# Minibinder design against an enoyl-CoA hydratase/isomerase family protein

The target is an enoyl-CoA hydratase/isomerase family protein from Parvularcula. The site is a mostly helical surface where many arginines lie among hydrophobic patches.

Target sequence: MPERPNVTDHCLLTHVDERGVATLTLNRPDVRNALDEELMRELTEHVVTYSRSQDVRLIVITGSEDAFSAGTDISWMEEMATDQPSVDARRLGNLLWQVRCCPKPTIARVNGAAIGAGLALAVACDISVSDDEAQFSLPAVRLGTLPAVLAPFMLDAVSPFVLRRYVLTGETFSADEARRVGFIHATCLGAQLDATVARFIDDLLMGGPLAQKEMKMLLNAYAHEPFNTGLIEGAAKISARIRKTNEAREGLAAYIEKRDPDWKR

The binder has 76 residues and meets the site with two helices. Starting sequence: MREDEFEDEAEFLAEDMERFLRFQFEMLLDIFEEFIESSDPEGREEFEEEFEYELELFILEFELFIEEFERLERRR

Here is the predicted structure of the unmutated complex.
Amino acid sequence: MPERPNVTDHCLLTHVDERGVATLTLNRPDVRNALDEELMRELTEHVVTYSRSQDVRLIVITGSEDAFSAGTDISWMEEMATDQPSVDARRLGNLLWQVRCCPKPTIARVNGAAIGAGLALAVACDISVSDDEAQFSLPAVRLGTLPAVLAPFMLDAVSPFVLRRYVLTGETFSADEARRVGFIHATCLGAQLDATVARFIDDLLMGGPLAQKEMKMLLNAYAHEPFNTGLIEGAAKISARIRKTNEAREGLAAYIEKRDPDWKR
Amino acid sequence: MREDEFEDEAEFLAEDMERFLRFQFEMLLDIFEEFIESSDPEGREEFEEEFEYELELFILEFELFIEEFERLERRR
Repeated sequence: MPERPNVTDHCLLTHVDERGVATLTLNRPDVRNALDEELMRELTEHVVTYSRSQDVRLIVITGSEDAFSAGTDISWMEEMATDQPSVDARRLGNLLWQVRCCPKPTIARVNGAAIGAGLALAVACDISVSDDEAQFSLPAVRLGTLPAVLAPFMLDAVSPFVLRRYVLTGETFSADEARRVGFIHATCLGAQLDATVARFIDDLLMGGPLAQKEMKMLLNAYAHEPFNTGLIEGAAKISARIRKTNEAREGLAAYIEKRDPDWKR
Repeated sequence: MREDEFEDEAEFLAEDMERFLRFQFEMLLDIFEEFIESSDPEGREEFEEEFEYELELFILEFELFIEEFERLERRR
């Protein structure tokens, strides 16, 4: 597991509070938190580790200083173009999958610009909250490249009709536009960003962790399946299995007894 | 812990393990197939670097699942 001896000089800052809220802060502010090889490795390893950690209840991803993330580091892309042209895409795809499929809830705290892979990282999270002055774009076509690995994740959030415009123009769009079309869930004043994220955290902490995990897995499994009776049978079995768990029994008991369930403590 | 509670929790954990380890394993297979399909003998170092990266992630996830099963067994 990665060591954390001194947080101020690492490309990724990490903190887990007493409620189990793990915050992963992208920390390459001089390059607007661009994802180079080291940052991508560190972020992937921490998402994987926190996804199974007893001390972590949910994950918040954010950027240091003025940007969320400017996307894949151009210097890294240039180095790869000669020798290993698919490496950055493969590693990015793995990262996005680990975030999307993480067994714990994930929040993107979009504190500033979210560009290319940076926008995809925010979209891969379960909930995204943005500073209302943040700017967004998918500009790969302006480099003569295309964001192929991002597409499956973006299509989970928006229709092809919506996505087609932004990936073909490479245009910059506002946080309000991003919310309106479905790339992100909420916008707020920058001064209210932490408070707004905290309200989503509070709501997530009220839910049973196993039920939330199983709901995420079910949603991911059904996202691309045409309706059929097998889906109904599978859903009924999952419902029955969940109702037998200690978590469901505690939740129902707490409701009947008019008290908070144990996971809320 | 009741035995049926342990069995249910263990089953959920095993399903997670299969889901996440299969994803990493398929990534490893894709890298290996790409290497085999390459006719470039000088691509060995590139293959080894990419394979090692994904293998380290597989090992990390495997170890995390083993630890989780051990914790569950202690509660049994």

All structures and outcomes here come from computational prediction rather than measurement. Each round applies swaps to the parent, the best design so far. Target residues are labelled as such; all others belong to the binder.

1. Glu9Leu + Phe23Ile is predicted to be very harmful. In the parent, Phe23 on helix 1 rests against target Asn94 and Trp97, while Glu9 only grazes target Asn246. The variant cannot be placed reliably on the target, so its contacts offer no explanation.

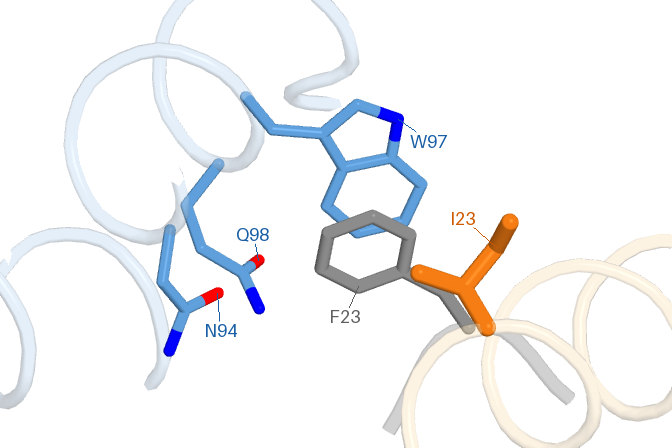
Phe23Ile near target Asn94 and Trp97, with the old side chain gray, the new one orange and target residues blue. Throughout, dashed lines are the polar contacts of just the one model drawn; some don't hold up in repeat predictions, and the text doesn't count them.

2. Glu5Asp + Phe12Met + Tyr53Phe is computed to be unfavorable. Met12 keeps most of the phenylalanine's neighbors but loses target Ile242. Asp5 trades contact with target Asn246 for a salt bridge to target Arg249, and Phe53 keeps the tyrosine's partners. A flexible methionine may fill its patch less well than a ring, though no swap is isolated.

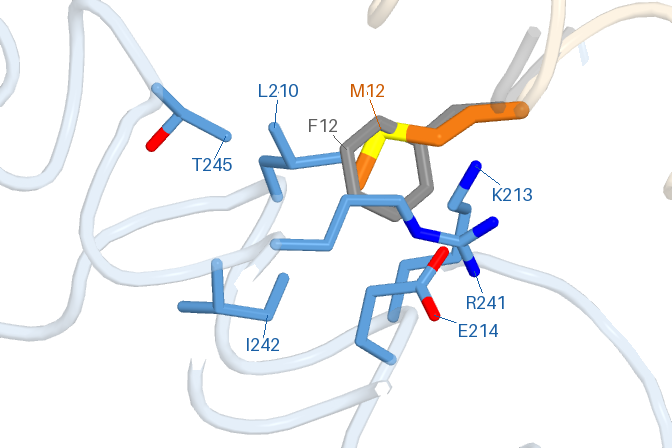
Phe12Met among target Leu210, Glu214, Arg241, Ile242 and Thr245.

3. Phe23His + Glu50Asp is predicted to be helpful, and the variant becomes the parent. His23 stays against target Trp97 and adds a hydrogen bond to target Asn94, which loses its bond to Glu54. On helix 2, Asp50 preserves the salt bridges to target Arg90 and Arg91. Histidine plausibly suits its mixed surroundings by being both flat and polar, but either swap could contribute.

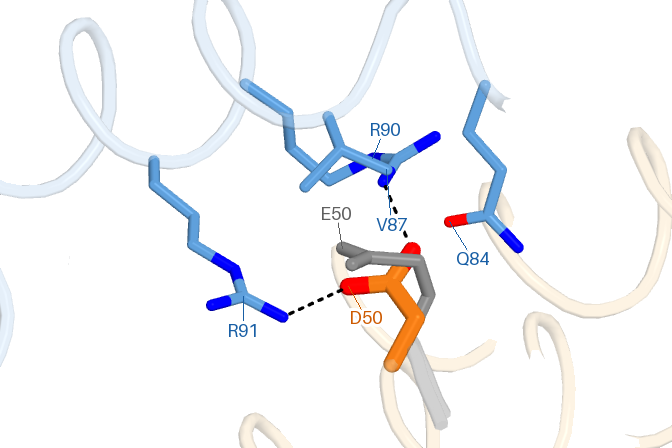
Glu50Asp beside target Val87, Arg90 and Arg91.

4. Phe20Ile + Phe65Tyr is computed to be strongly unfavorable. Phe20 spans target Trp97, Cys101 and Pro103, whereas isoleucine reaches only the tryptophan, and Asp16 loses its salt bridge to target Lys213. New hydrogen bonds, including that from Tyr65 to target Arg52, apparently cannot compensate.

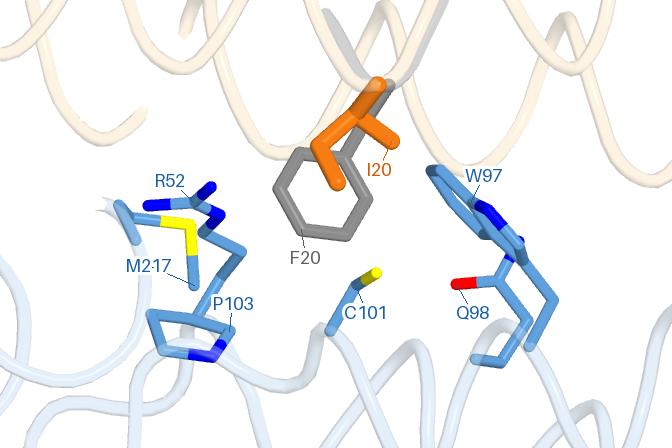
Phe20Ile near target Trp97, Cys101 and Pro103.

5. Glu54His + Glu61Gln, both on helix 2, is computed to be favorable and is carried forward. His54 lies against target Arg90 and Arg91, which the glutamate hardly reached. Gln61 remains on target Val48 and gains a hydrogen bond to target Gln98. Both closer packing and a neutral amide beside the valine may help.

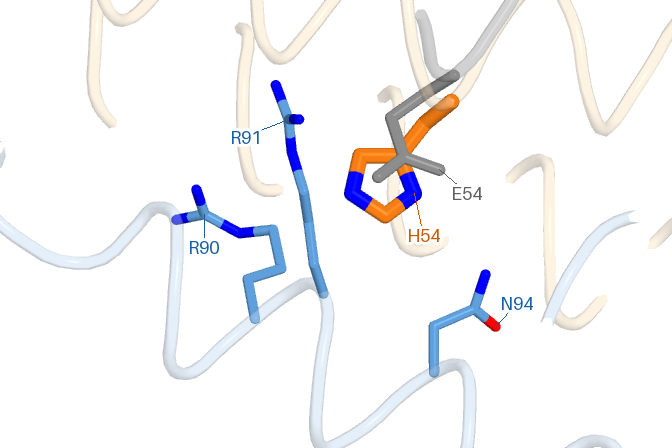
Glu54His beside target Arg90, Arg91 and Asn94.

6. Asp8Leu + Met27Ile + Gly43Asn is predicted to be helpful, and all three enter the parent. Where Asp8 merely brushed target Lys244, Leu8 settles against target Arg241, Lys244 and Thr245, and Glu11 gains a salt bridge to that arginine. Ile27 keeps the methionine's partners, and Asn43 stays peripheral. Leucine covering the aliphatic stems of basic side chains is a likely, though unisolated, cause.

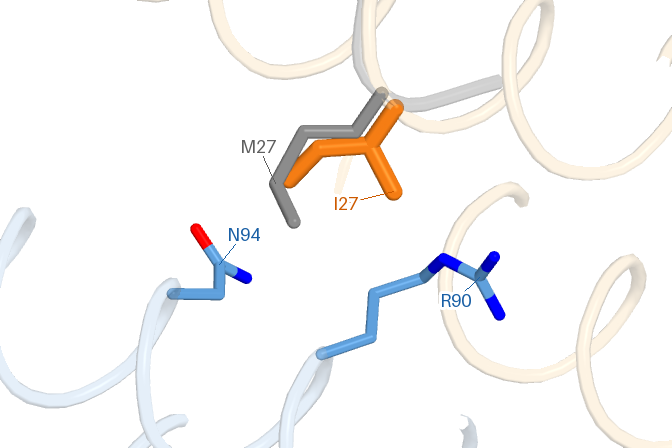
Met27Ile next to target Arg90 and Asn94.

7. Glu11Gln + Asp16Ser + Phe65Leu is predicted to be harmful. Neutralizing the acids removes salt bridges from position 11 to target Arg241 and from position 16 to target Arg52 and Lys213. Ser16 hydrogen-bonds to target Arg52 and Leu65 still touches it, so lost charge pairing seems the simplest explanation.

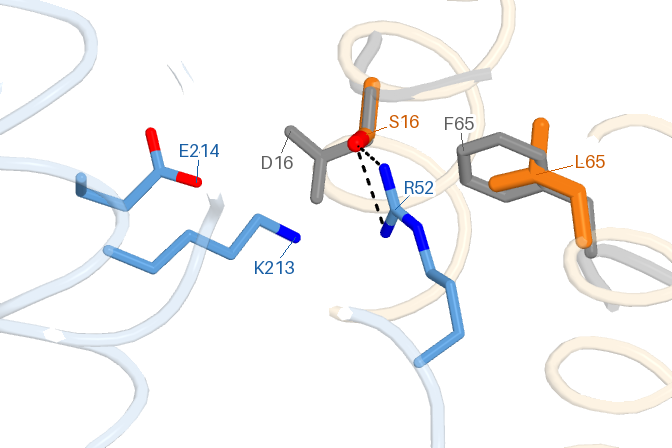
Asp16Ser and Phe65Leu with target Arg52, Lys213 and Glu214.

8. For Glu34Pro + Asp50Thr, the computed effect is unfavorable. Both acids pair with target Arg90, and Asp50 also with target Arg91; the replacements lose these bridges. Proline may additionally disturb helix 1.

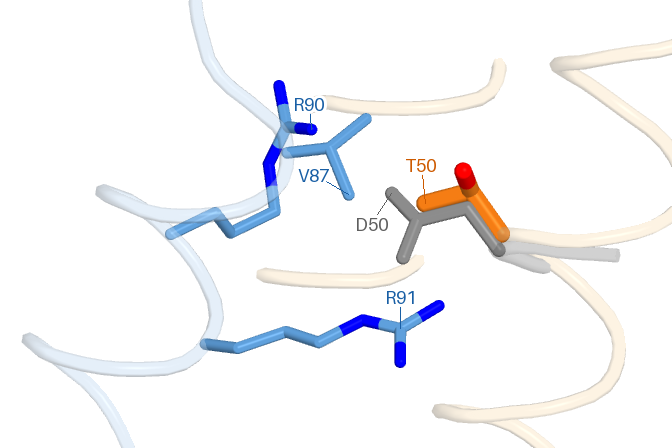
Asp50Thr near target Val87, Arg90 and Arg91.

9. Glu15Tyr + Glu34Ile is predicted to be harmful. Tyr15 makes no lasting contact where glutamate bridged to target Arg241, and Ile34 only skims target Arg90. Glu11 loses its bridge too. These positions appear to benefit more from charge than from hydrophobic bulk.

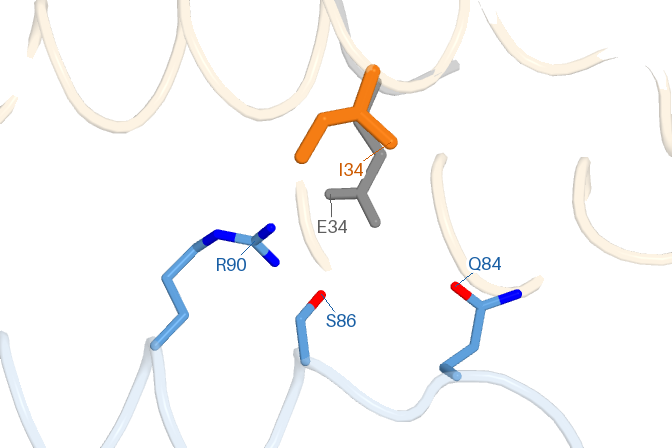
Glu34Ile near target Gln84, Ser86 and Arg90.

10. Phe12Gln + Asp50His is computed to be unfavorable. Of the phenylalanine's broad patch, Gln12 retains only target Leu210. His50 hydrogen-bonds to target Arg90 but gives up the aspartate's salt bridges. Either loss could account for the result.

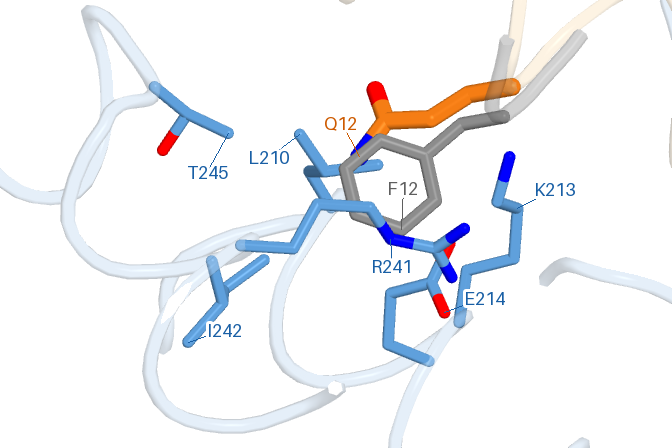
Phe12Gln among target Leu210, Glu214, Arg241 and Thr245.

11. Glu5Gln + Phe12Tyr + Phe20Tyr is predicted to be harmless but no advance, so the parent stays. Both tyrosines preserve the ring contacts, and Tyr20 adds a hydrogen bond to the backbone of target Cys101. Gln5 exchanges a salt bridge to target Arg249 for backbone hydrogen bonds at target Lys244 and Asn246, while Gln61 loses its hydrogen bond. Gains and losses may cancel.

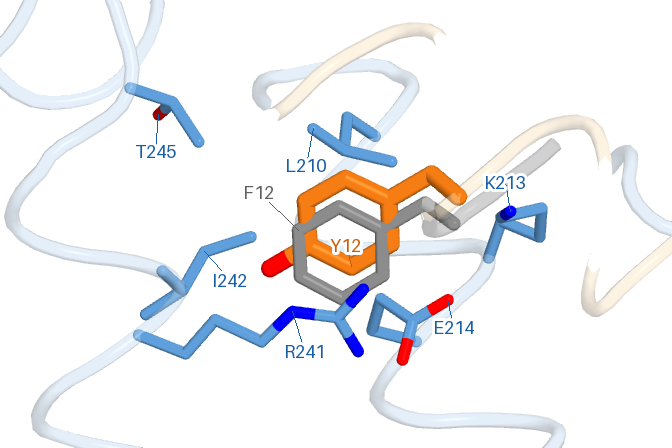
Phe12Tyr among target Leu210, Glu214, Arg241 and Thr245.

12. With Ile31Leu + Leu64Ala, the prediction is unfavorable. Leu31 touches target Arg90 as isoleucine did, while Ala64 keeps target Arg52 but no longer reaches target Val48. Reduced hydrophobic cover over that valine is the likelier cause.

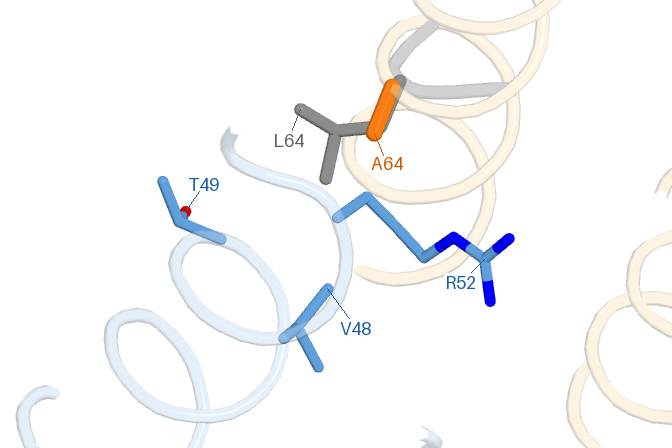
Leu64Ala beside target Val48, Thr49 and Arg52.

13. Glu5Gln + Asp16Tyr is predicted to be harmful. Tyr16 contacts target Lys213 and Met217 and bonds to the lysine's backbone, but forfeits the salt bridges to target Arg52 and Lys213. Since Glu5Gln was tolerated alongside other swaps in round 11, suspicion falls mainly on position 16.

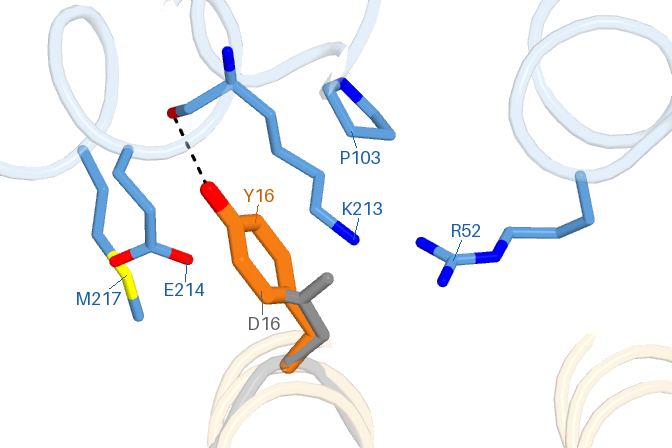
Asp16Tyr near target Arg52, Lys213 and Met217.

14. His23Val + Gln24Ile + Ile27Tyr is computed to be highly unfavorable. His23 and Gln24 both hydrogen-bond to target Asn94, which their aliphatic replacements cannot do. Tyr27 keeps the isoleucine's partners, while His54 loses target Arg91. Leaving the asparagine without these polar partners may be costly, as may the extra bulk at position 27.

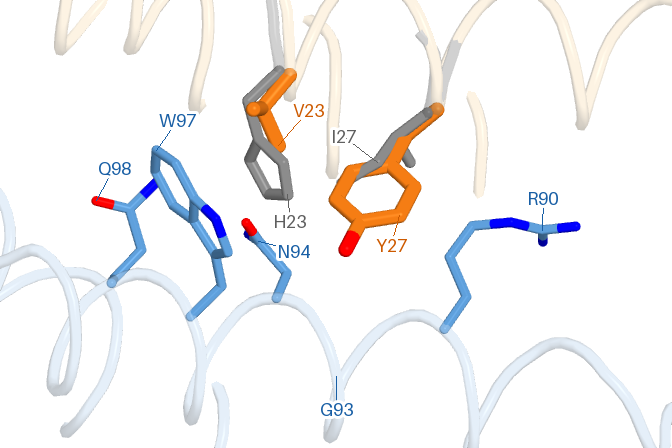
Ile27Tyr and His23Val with target Arg90, Asn94 and Trp97.

15. Phe20Tyr + Glu49Arg is computed to be neutral and is not carried forward. Tyr20 again keeps target Trp97, reaches target Pro103 and bonds to the backbone of target Cys101, while Gln61 again loses its bond to target Gln98. Position 49 scarcely meets target Arg91 with either charge, which may explain why reversal is tolerated.

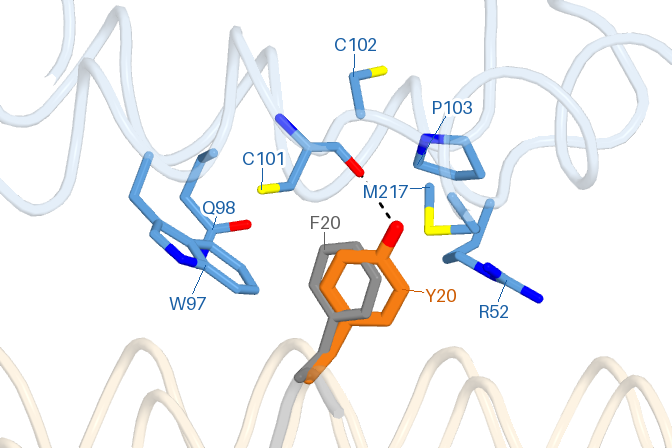
Phe20Tyr near target Trp97, Cys101 and Pro103.

16. Glu15Lys + Tyr53Met has a harmful predicted effect. Lys15 puts a positive charge beside target Arg241 in place of a salt bridge. Met53 keeps target Arg91 but loses target Arg41, which the ring also covered. Repulsion and reduced packing may both contribute.

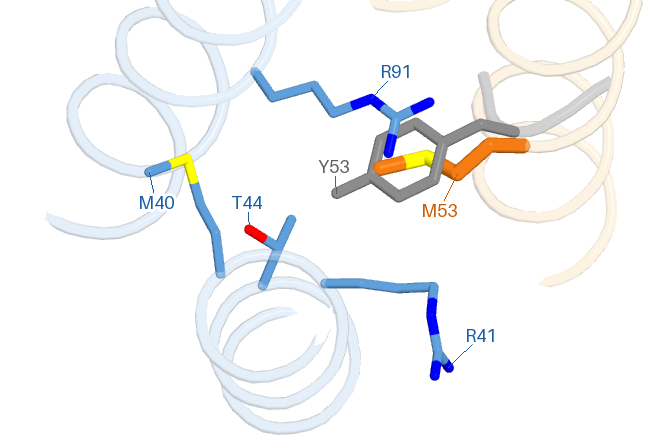
Tyr53Met near target Arg41, Thr44 and Arg91.

17. Leu8Ile + Glu11Val + Gln61Lys is predicted to be severely harmful. Ile8 retains only target Lys244, and Val11 cannot bridge to target Arg241. Lys61 keeps the glutamine's contacts, yet Phe20 leaves target Trp97 and Cys101 for target Arg52. This suggests a wider disturbance that cannot be assigned to one swap.

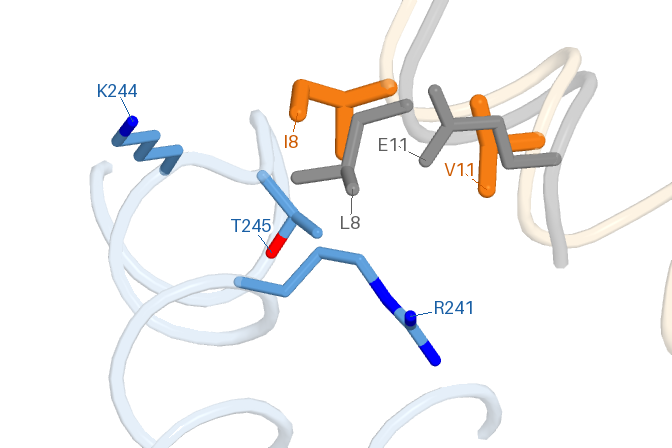
Leu8Ile and Glu11Val with target Arg241, Lys244 and Thr245.

The best design is the parent made in round 6, carrying Asp8Leu + Phe23His + Met27Ile + Gly43Asn + Glu50Asp + Glu54His + Glu61Gln. It is computed to be far more favorable than the start, with a confidently predicted interface.

Final sequence: MREDEFELEAEFLAEDMERFLRHQFEILLDIFEEFIESSDPENREEFEEDFEYHLELFILQFELFIEEFERLERRR

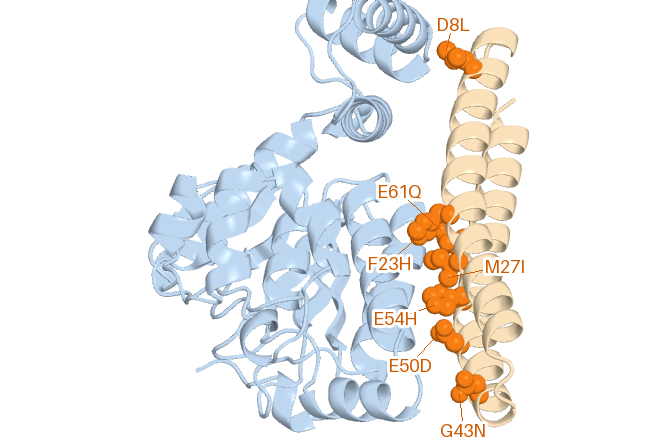
The final complex, with the target pale blue, the binder pale orange and side chains that differ from the start as orange spheres.

Because swaps always came in groups, preferences at single positions are inferences. For packing, the predictions favor leucine at 8 and an aromatic ring at 12 around target Arg241 and Thr245, and another ring at 20 against target Trp97 and Cys101. Phenylalanine or tyrosine serves at both ring positions. On helix 2 they favor Tyr53 and His54 against the target's arginines, with Gln61 and Leu64 over target Val48.

For polar contacts, they favor hydrogen-bonding side chains at 23 and 24 facing target Asn94. Acids are preferred at 11 and 15 for target Arg241, at 16 for target Arg52 and Lys213, and at 34 and 50 around target Arg90 and Arg91. The changes to avoid are neutralizing or reversing those acids, replacing the rings at 12 and 20 with nonaromatic side chains, shortening Leu64, and making positions 23 and 24 aliphatic.